Q: The target is a STAS domain-containing protein from Arthrobacter: MSSRLKALVQMDLECSHARIEIRGSVDARNVQALYVVAKRTNAIMPGLDIFLDLKRATVLPEVMEQLLHYAEARQLPTRIDPAQSECRLSVSASAVPAQSPSALALAA

The starting antibody Fv, numbered sequentially along each chain, is: VH: EVQLQQSGPELVKPGASVKMSCKASGYSSTADALNWVKQSHGKSLEWIGRIFMKSGNTFYNQKFKGKATLTVDKSSRTAHMELRSLTSADSALYFCVRDAFEDGLIQFYWGQGTTVTVSS VL: DILLTQSPAILSVSPGERVSFSCRASQSYYYYNHWYQQRTNGSPRLVIKYTTNSESGIPSRFSGSGSGTDFTLSINSVESEDIADYYCQQASPILWTFGGGTKLEIK

Backbone model:
Amino acid sequence: MSSRLKALVQMDLECSHARIEIRGSVDARNVQALYVVAKRTNAIMPGLDIFLDLKRATVLPEVMEQLLHYAEARQLPTRIDPAQSECRLSVSASAVPAQSPSALALAA
Amino acid sequence: EVQLQQSGPELVKPGASVKMSCKASGYSSTADALNWVKQSHGKSLEWIGRIFMKSGNTFYNQKFKGKATLTVDKSSRTAHMELRSLTSADSALYFCVRDAFEDGLIQFYWGQGTTVTVSS
Amino acid sequence: DILLTQSPAILSVSPGERVSFSCRASQSYYYYNHWYQQRTNGSPRLVIKYTTNSESGIPSRFSGSGSGTDFTLSINSVESEDIADYYCQQASPILWTFGGGTKLEIK
């Protein structure tokens, strides 16, 4: 794995909410682990609102683009969830996307 | 291979509405988004909006809110765009464009375009 | 919102010459720039994606470069089939922005 990804899942079953807080760097190689955590969280109960908190993570622009695409589609990638169940995912990130890989990711 | 088939050219009068369609054939994922792009007089390209085929979630360029309405018919996998209160400024070529992530990379598939001519 | 400014509006070159297309973004929010070719009566065709990646089937004479706010499409030896309009694009989940285009002409 190219980087360490730390995920903390916080459940509020009475309000049908889950929060997945991510720390570390998210790139094309490790983003699948994030989708797996989201799928497992989504399976806990129907109608769960899942809040993906990326405010303390460094996310490559193309990966952020994917995450936002799937959040708006209300689905996870087919390889992760073949059943294509509804996944009500919202993304919380900084107001400005990460700068280009040449500016931010080159330090890695 | 994914192909997008758009409806034929439209000749309409000012003040009328027009509804055009875009149907995807071939391989397609359920997370596909269909976008609409206006090309005025063979040059400038303007994004009108996007609709997700399964969820029906719709996103508009602020400039086109009130002018364009995007819908999807999930059973036929057909997206529609309606333009209302037509004026000569709406005469243009309108493309539908599919975007999807394939092997982690964005892919864009363009339709052939639908010509709308607004004449008095 | 991001504005993409392409310059010049028209490039006129001889066959075999190198040509470069300029695209400048008003902000550096989006890292990647996509480039399209549109021939007369055709649909836009993706040539370069993610600023530098050639699309499958695109001749090796096409290349892309840039970072920050300045992006360039280059053709290192122009051929007659390259006569077209060229557009840069930045696509986000909430907004697609296109440049105004540059027309390539062959003398």

A: All structures and binding effects here are computed estimates that only experiments could confirm.

Q: True or false: heavy S55->R changes binding very little.

A: False; predicted binding improves greatly. In CDR-H2, the serine only grazes target E72 and A73. Arginine reaches farther, hydrogen-bonding to the backbone of target Q84 and resting against E86, whose acidity probably suits its positive charge. The pose shifts, and heavy K54 gives up its own bond to that backbone. This mutant becomes the working design.

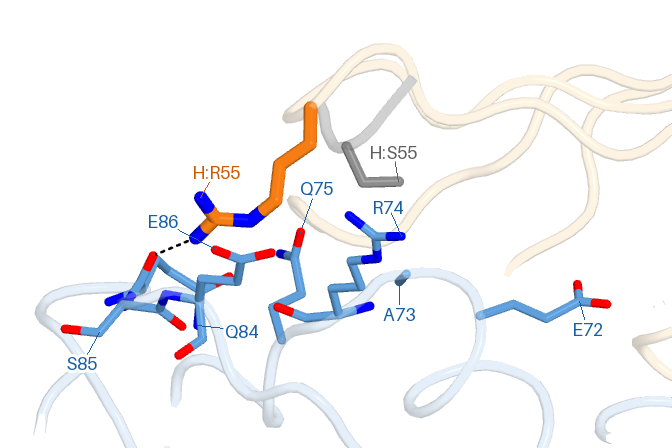
Heavy S55->R near target E72, A73, Q84 and E86, with the old side chain gray, the new one orange and target residues blue. In every panel, a dashed line is a polar contact in that particular model; only those that persist from model to model count as bonds in the text.

Q: Tell me if heavy I106->V compromises binding.

A: No, predicted binding is intact. Both side chains at this CDR-H3 position just brush target E65, so the missing carbon seems to matter little. The working design keeps isoleucine.

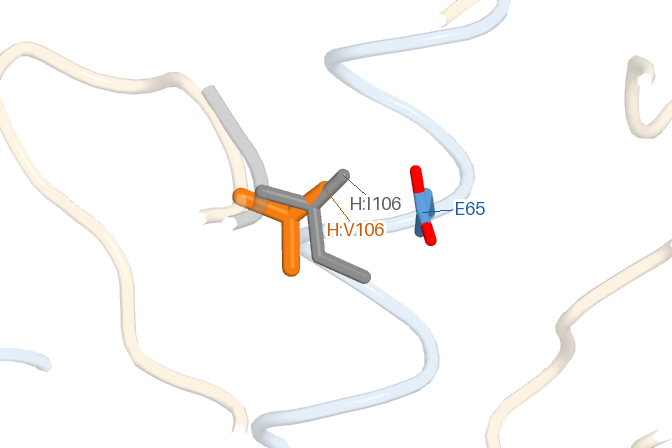
Heavy I106->V beside target E65.

Q: Would ordering heavy A31->S give me a better binder?

A: No, an equivalent one is expected. Either CDR-H1 residue makes a backbone hydrogen bond to target H69 and lies against Y70. Serine adds contact with target Q75 as the pose shifts, without evident benefit, so alanine stays.

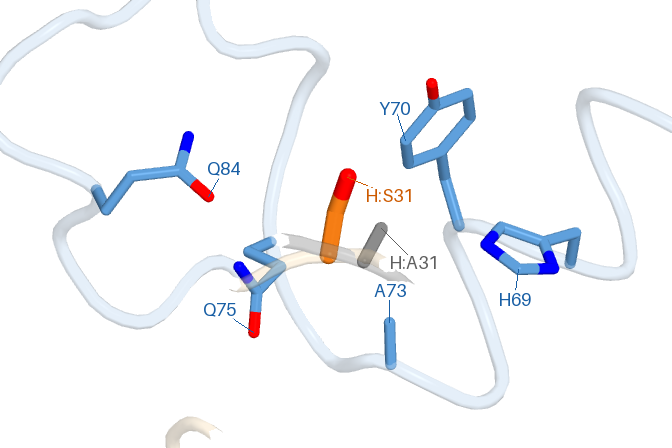
Heavy A31->S with target H69, Y70 and Q75.

Q: Is the light Y50->Q mutant a stronger binder than the working design, or a weaker one?

A: A far weaker one, by prediction. This CDR-L2 tyrosine sits against target E62 and hydrogen-bonds to E65. Glutamine can also form hydrogen bonds, but may lack the necessary reach and flat surface. That is tentative, since the mutant cannot be reliably placed on the target. Tyrosine stays.

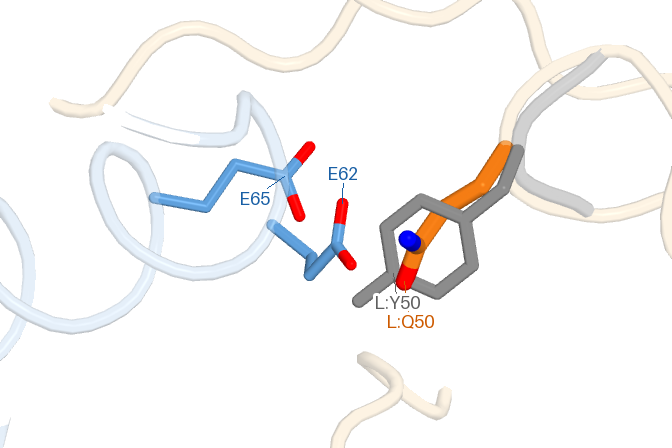
Light Y50->Q, overlaid on the earlier design's pose, with target E62 and E65.

Q: True or false: heavy R55->N makes little difference.

A: False; computed binding deteriorates sharply. Asparagine is neutral and probably too short to reproduce arginine's contacts with the target's Q84 backbone and E86, although its own placement is too uncertain to interpret. Arginine remains.

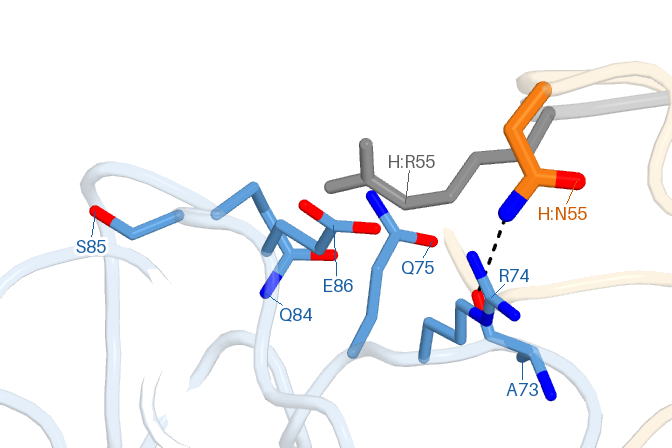
Heavy R55->N near target Q75, Q84 and E86.

Q: Tell me if heavy T30->I compromises binding.

A: Yes, predicted binding is compromised. The CDR-H1 threonine hydrogen-bonds to target Q75 and Q84, whereas isoleucine, lacking a hydroxyl, merely leans on Q84. Heavy R55 gains a hydrogen bond to target Q75, but apparently cannot make up the loss. Threonine is kept.

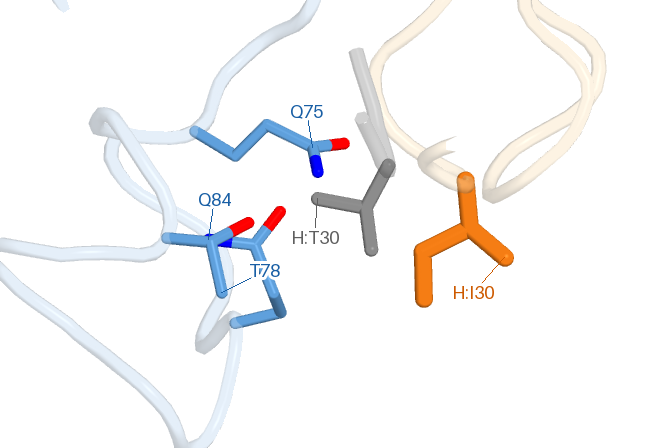
Heavy T30->I with target Q75, T78 and Q84.

Q: Would light I94->V give me a better binder than I have now?

A: No, it is modelled as equivalent. Both CDR-L3 residues only skim target E72, suggesting that little depends on their size difference. Heavy T30 picks up packing against target Q84, and the working design is unchanged.

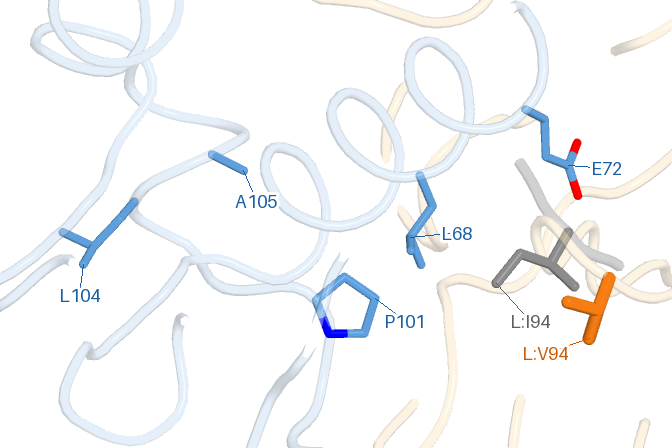
Light I94->V near target L68 and E72.

Q: Which better describes the heavy F52->M mutant: stronger or weaker?

A: Much weaker, in the predictions. The CDR-H2 phenylalanine covers H69, E72 and A73 on a target helix. Methionine keeps the latter two but misses H69, and heavy K54 loses contact with target Q75. A flexible hydrophobic chain seems a poor substitute for a broad, rigid ring here, so phenylalanine stays.

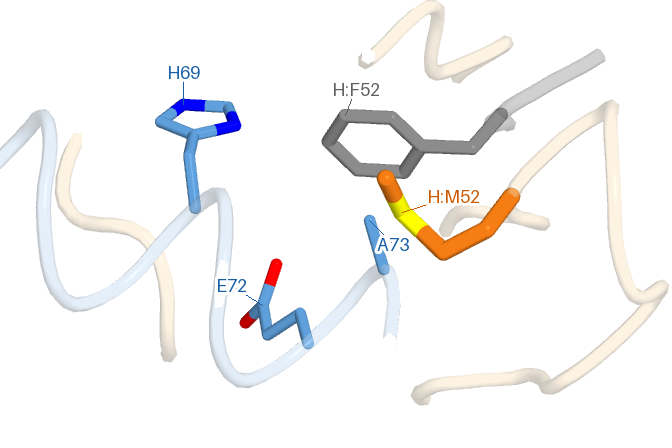
Heavy F52->M with target H69, E72 and A73.

Q: True or false: heavy F101->L changes binding very little.

A: True, as computed. In CDR-H3, phenylalanine meets target E65, Q66 and H69, while leucine meets Q66, H69 and Y70. Heavy I106 also gains contact with target H69, and light Y32 with target E65, so the packing appears simply to redistribute. The mutation is not carried forward.

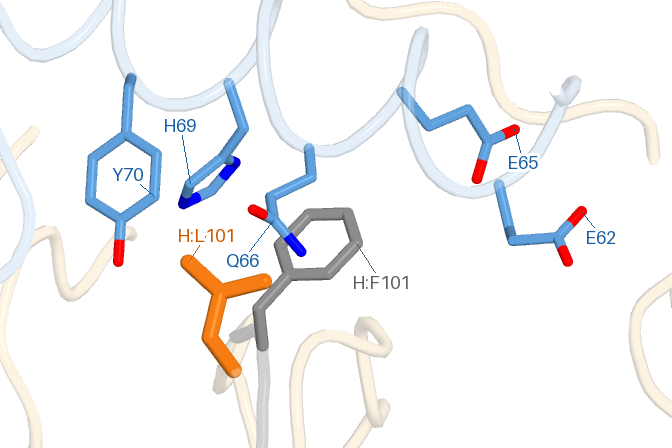
Heavy F101->L among target E65, Q66, H69 and Y70.

Q: Tell me if heavy R55->K compromises binding.

A: Yes, binding is expected to weaken. Lysine lies along target Q75 and E86 but lacks arginine's hydrogen bond to the Q84 backbone. Taken with serine and asparagine, this suggests that length and charge are not the whole story, and that arginine's branched, hydrogen-donating tip matters too. Arginine is retained.

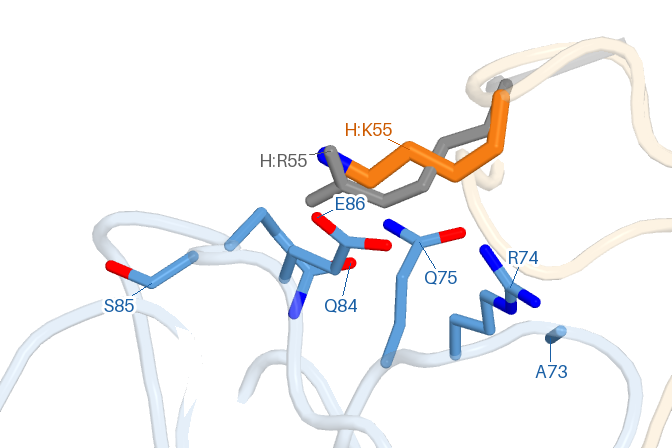
Heavy R55->K near target Q75, Q84 and E86.

Q: Would ordering heavy D99->K give me a better binder?

A: Yes, a better binder is predicted. The CDR-H3 aspartate hardly reaches target H69, while lysine forms a salt bridge with target E65. Replacing a short acid with a long, positive side chain plausibly suits this glutamate-rich helix. The mutation joins heavy R55 in the working design.

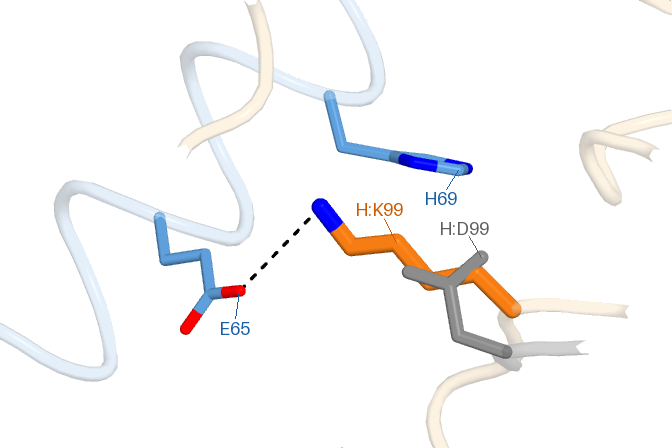
Heavy D99->K with target E65 and H69.

Q: Is the heavy F101->T mutant stronger or weaker than that design?

A: Neither; its modelled binding is equivalent. Threonine keeps contact with target H69 and trades phenylalanine's packing against E65 and Q66 for packing and a hydrogen bond with Y70. Heavy K99 settles against target H69, and light Y50 against target E65. As with leucine, new contacts seem to offset the missing ring. Phenylalanine stays.

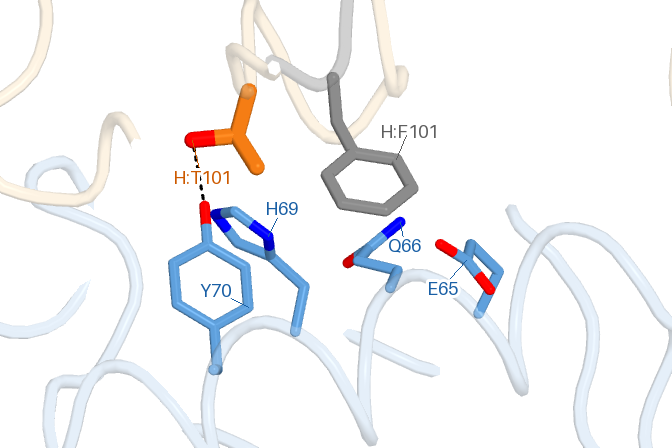
Heavy F101->T among target E65, Q66, H69 and Y70.

Q: True or false: heavy A33->P has little effect on binding.

A: False; predicted binding deteriorates greatly. Proline presses against target H69, which the CDR-H1 alanine only grazes, and heavy F52 loses its contact with that histidine. Proline may crowd the ring out or distort the loop. The same contact disappears with heavy F52->M, hinting that it matters. Alanine is kept.

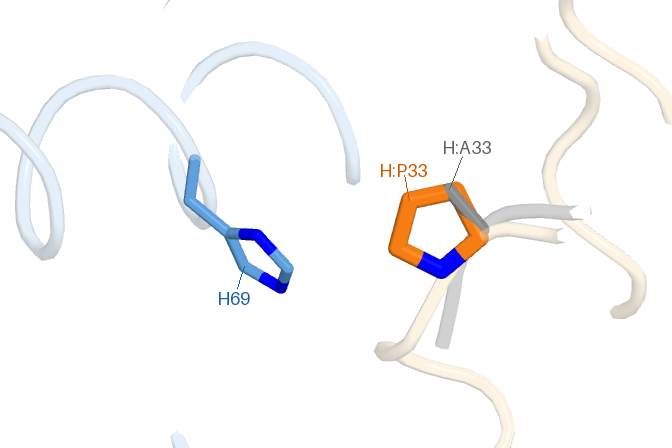
Heavy A33->P beside target H69.

Q: Tell me if light A91->G compromises binding.

A: It doesn't; it strengthens predicted binding. The CDR-L3 alanine scarcely meets target E65 and glycine has no consistent contact, so direct contacts don't explain the gain. The pose shifts: light Y31 gains target L68, while light Y50 gains target P61 and a hydrogen bond to E65. Meanwhile, light Y32 leaves target P61 and light P93 leaves target L68. Extra room or flexibility may let the light chain sit better. The working design takes this mutation.

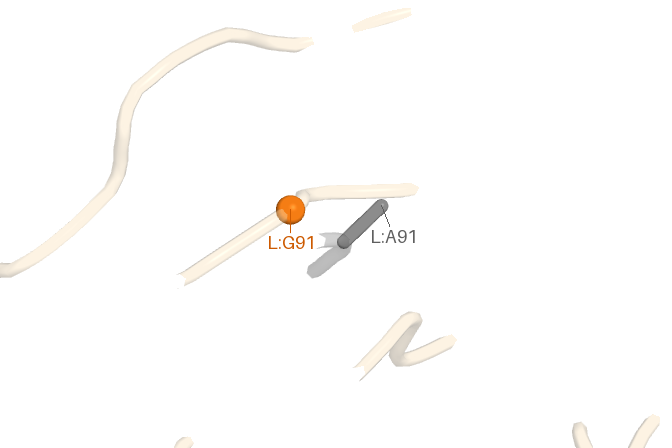
Light A91->G, with no target residue close enough to be drawn.

Q: Would ordering light S28->Y give me a better binder?

A: No, an equivalent one is predicted. The CDR-L1 serine makes no lasting contact, and even tyrosine only brushes target P97, suggesting a peripheral position. Heavy G104 also loses its backbone hydrogen bond to target Q66. Serine stays.

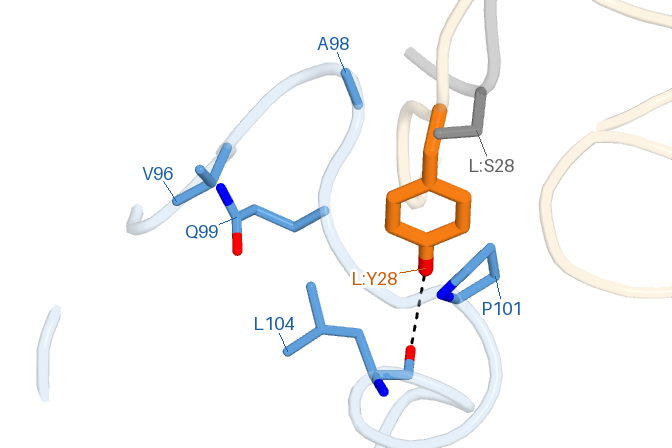
Light S28->Y near target V96, A98 and Q99.

Q: Which design is best overall?

A: The one combining heavy S55->R/D99->K with light A91->G, which is predicted to bind far better than the start, with a confidently modelled interface: VH: EVQLQQSGPELVKPGASVKMSCKASGYSSTADALNWVKQSHGKSLEWIGRIFMKRGNTFYNQKFKGKATLTVDKSSRTAHMELRSLTSADSALYFCVRKAFEDGLIQFYWGQGTTVTVSS VL: DILLTQSPAILSVSPGERVSFSCRASQSYYYYNHWYQQRTNGSPRLVIKYTTNSESGIPSRFSGSGSGTDFTLSINSVESEDIADYYCQQGSPILWTFGGGTKLEIK

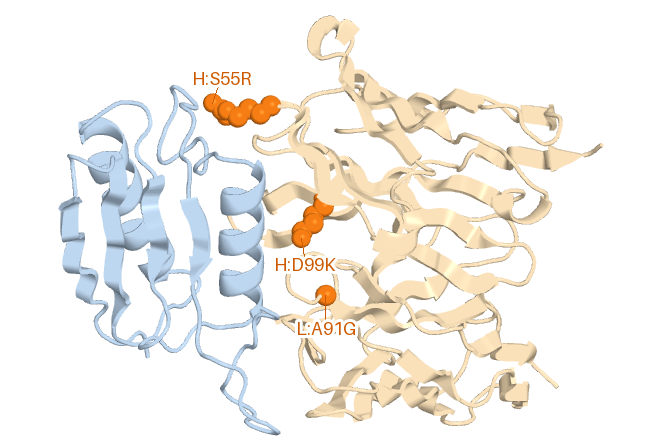
The whole final complex, with the target pale blue, the binder pale orange and side chains that differ from the start as orange spheres.

Q: What does this target want from a binder?

A: The predictions favor aromatic packing and well-placed positive charges along the target's acidic helical stretch, P61 to A73, and the nearby loop. That means arginine at heavy 55 for target Q84 and E86, lysine at heavy 99 for target E65, phenylalanine at heavy 52 over target H69, and tyrosine at light 50 for target E62 and E65. Heavy R50, N57 and F59 also engage target E72, and light Y31 and Y32 line the helix, though no mutation tests them.

They also favor small residues at light 91 and heavy 33, glycine and alanine respectively, and threonine over isoleucine at heavy 30. Heavy 101 tolerates leucine or threonine, and the changes at heavy 31 and 106 and light 28 and 94 offer no clear gain. The predictions argue against replacing the rings at heavy 52 or light 50 with flexible chains, putting proline at heavy 33, or exchanging heavy R55, even for lysine.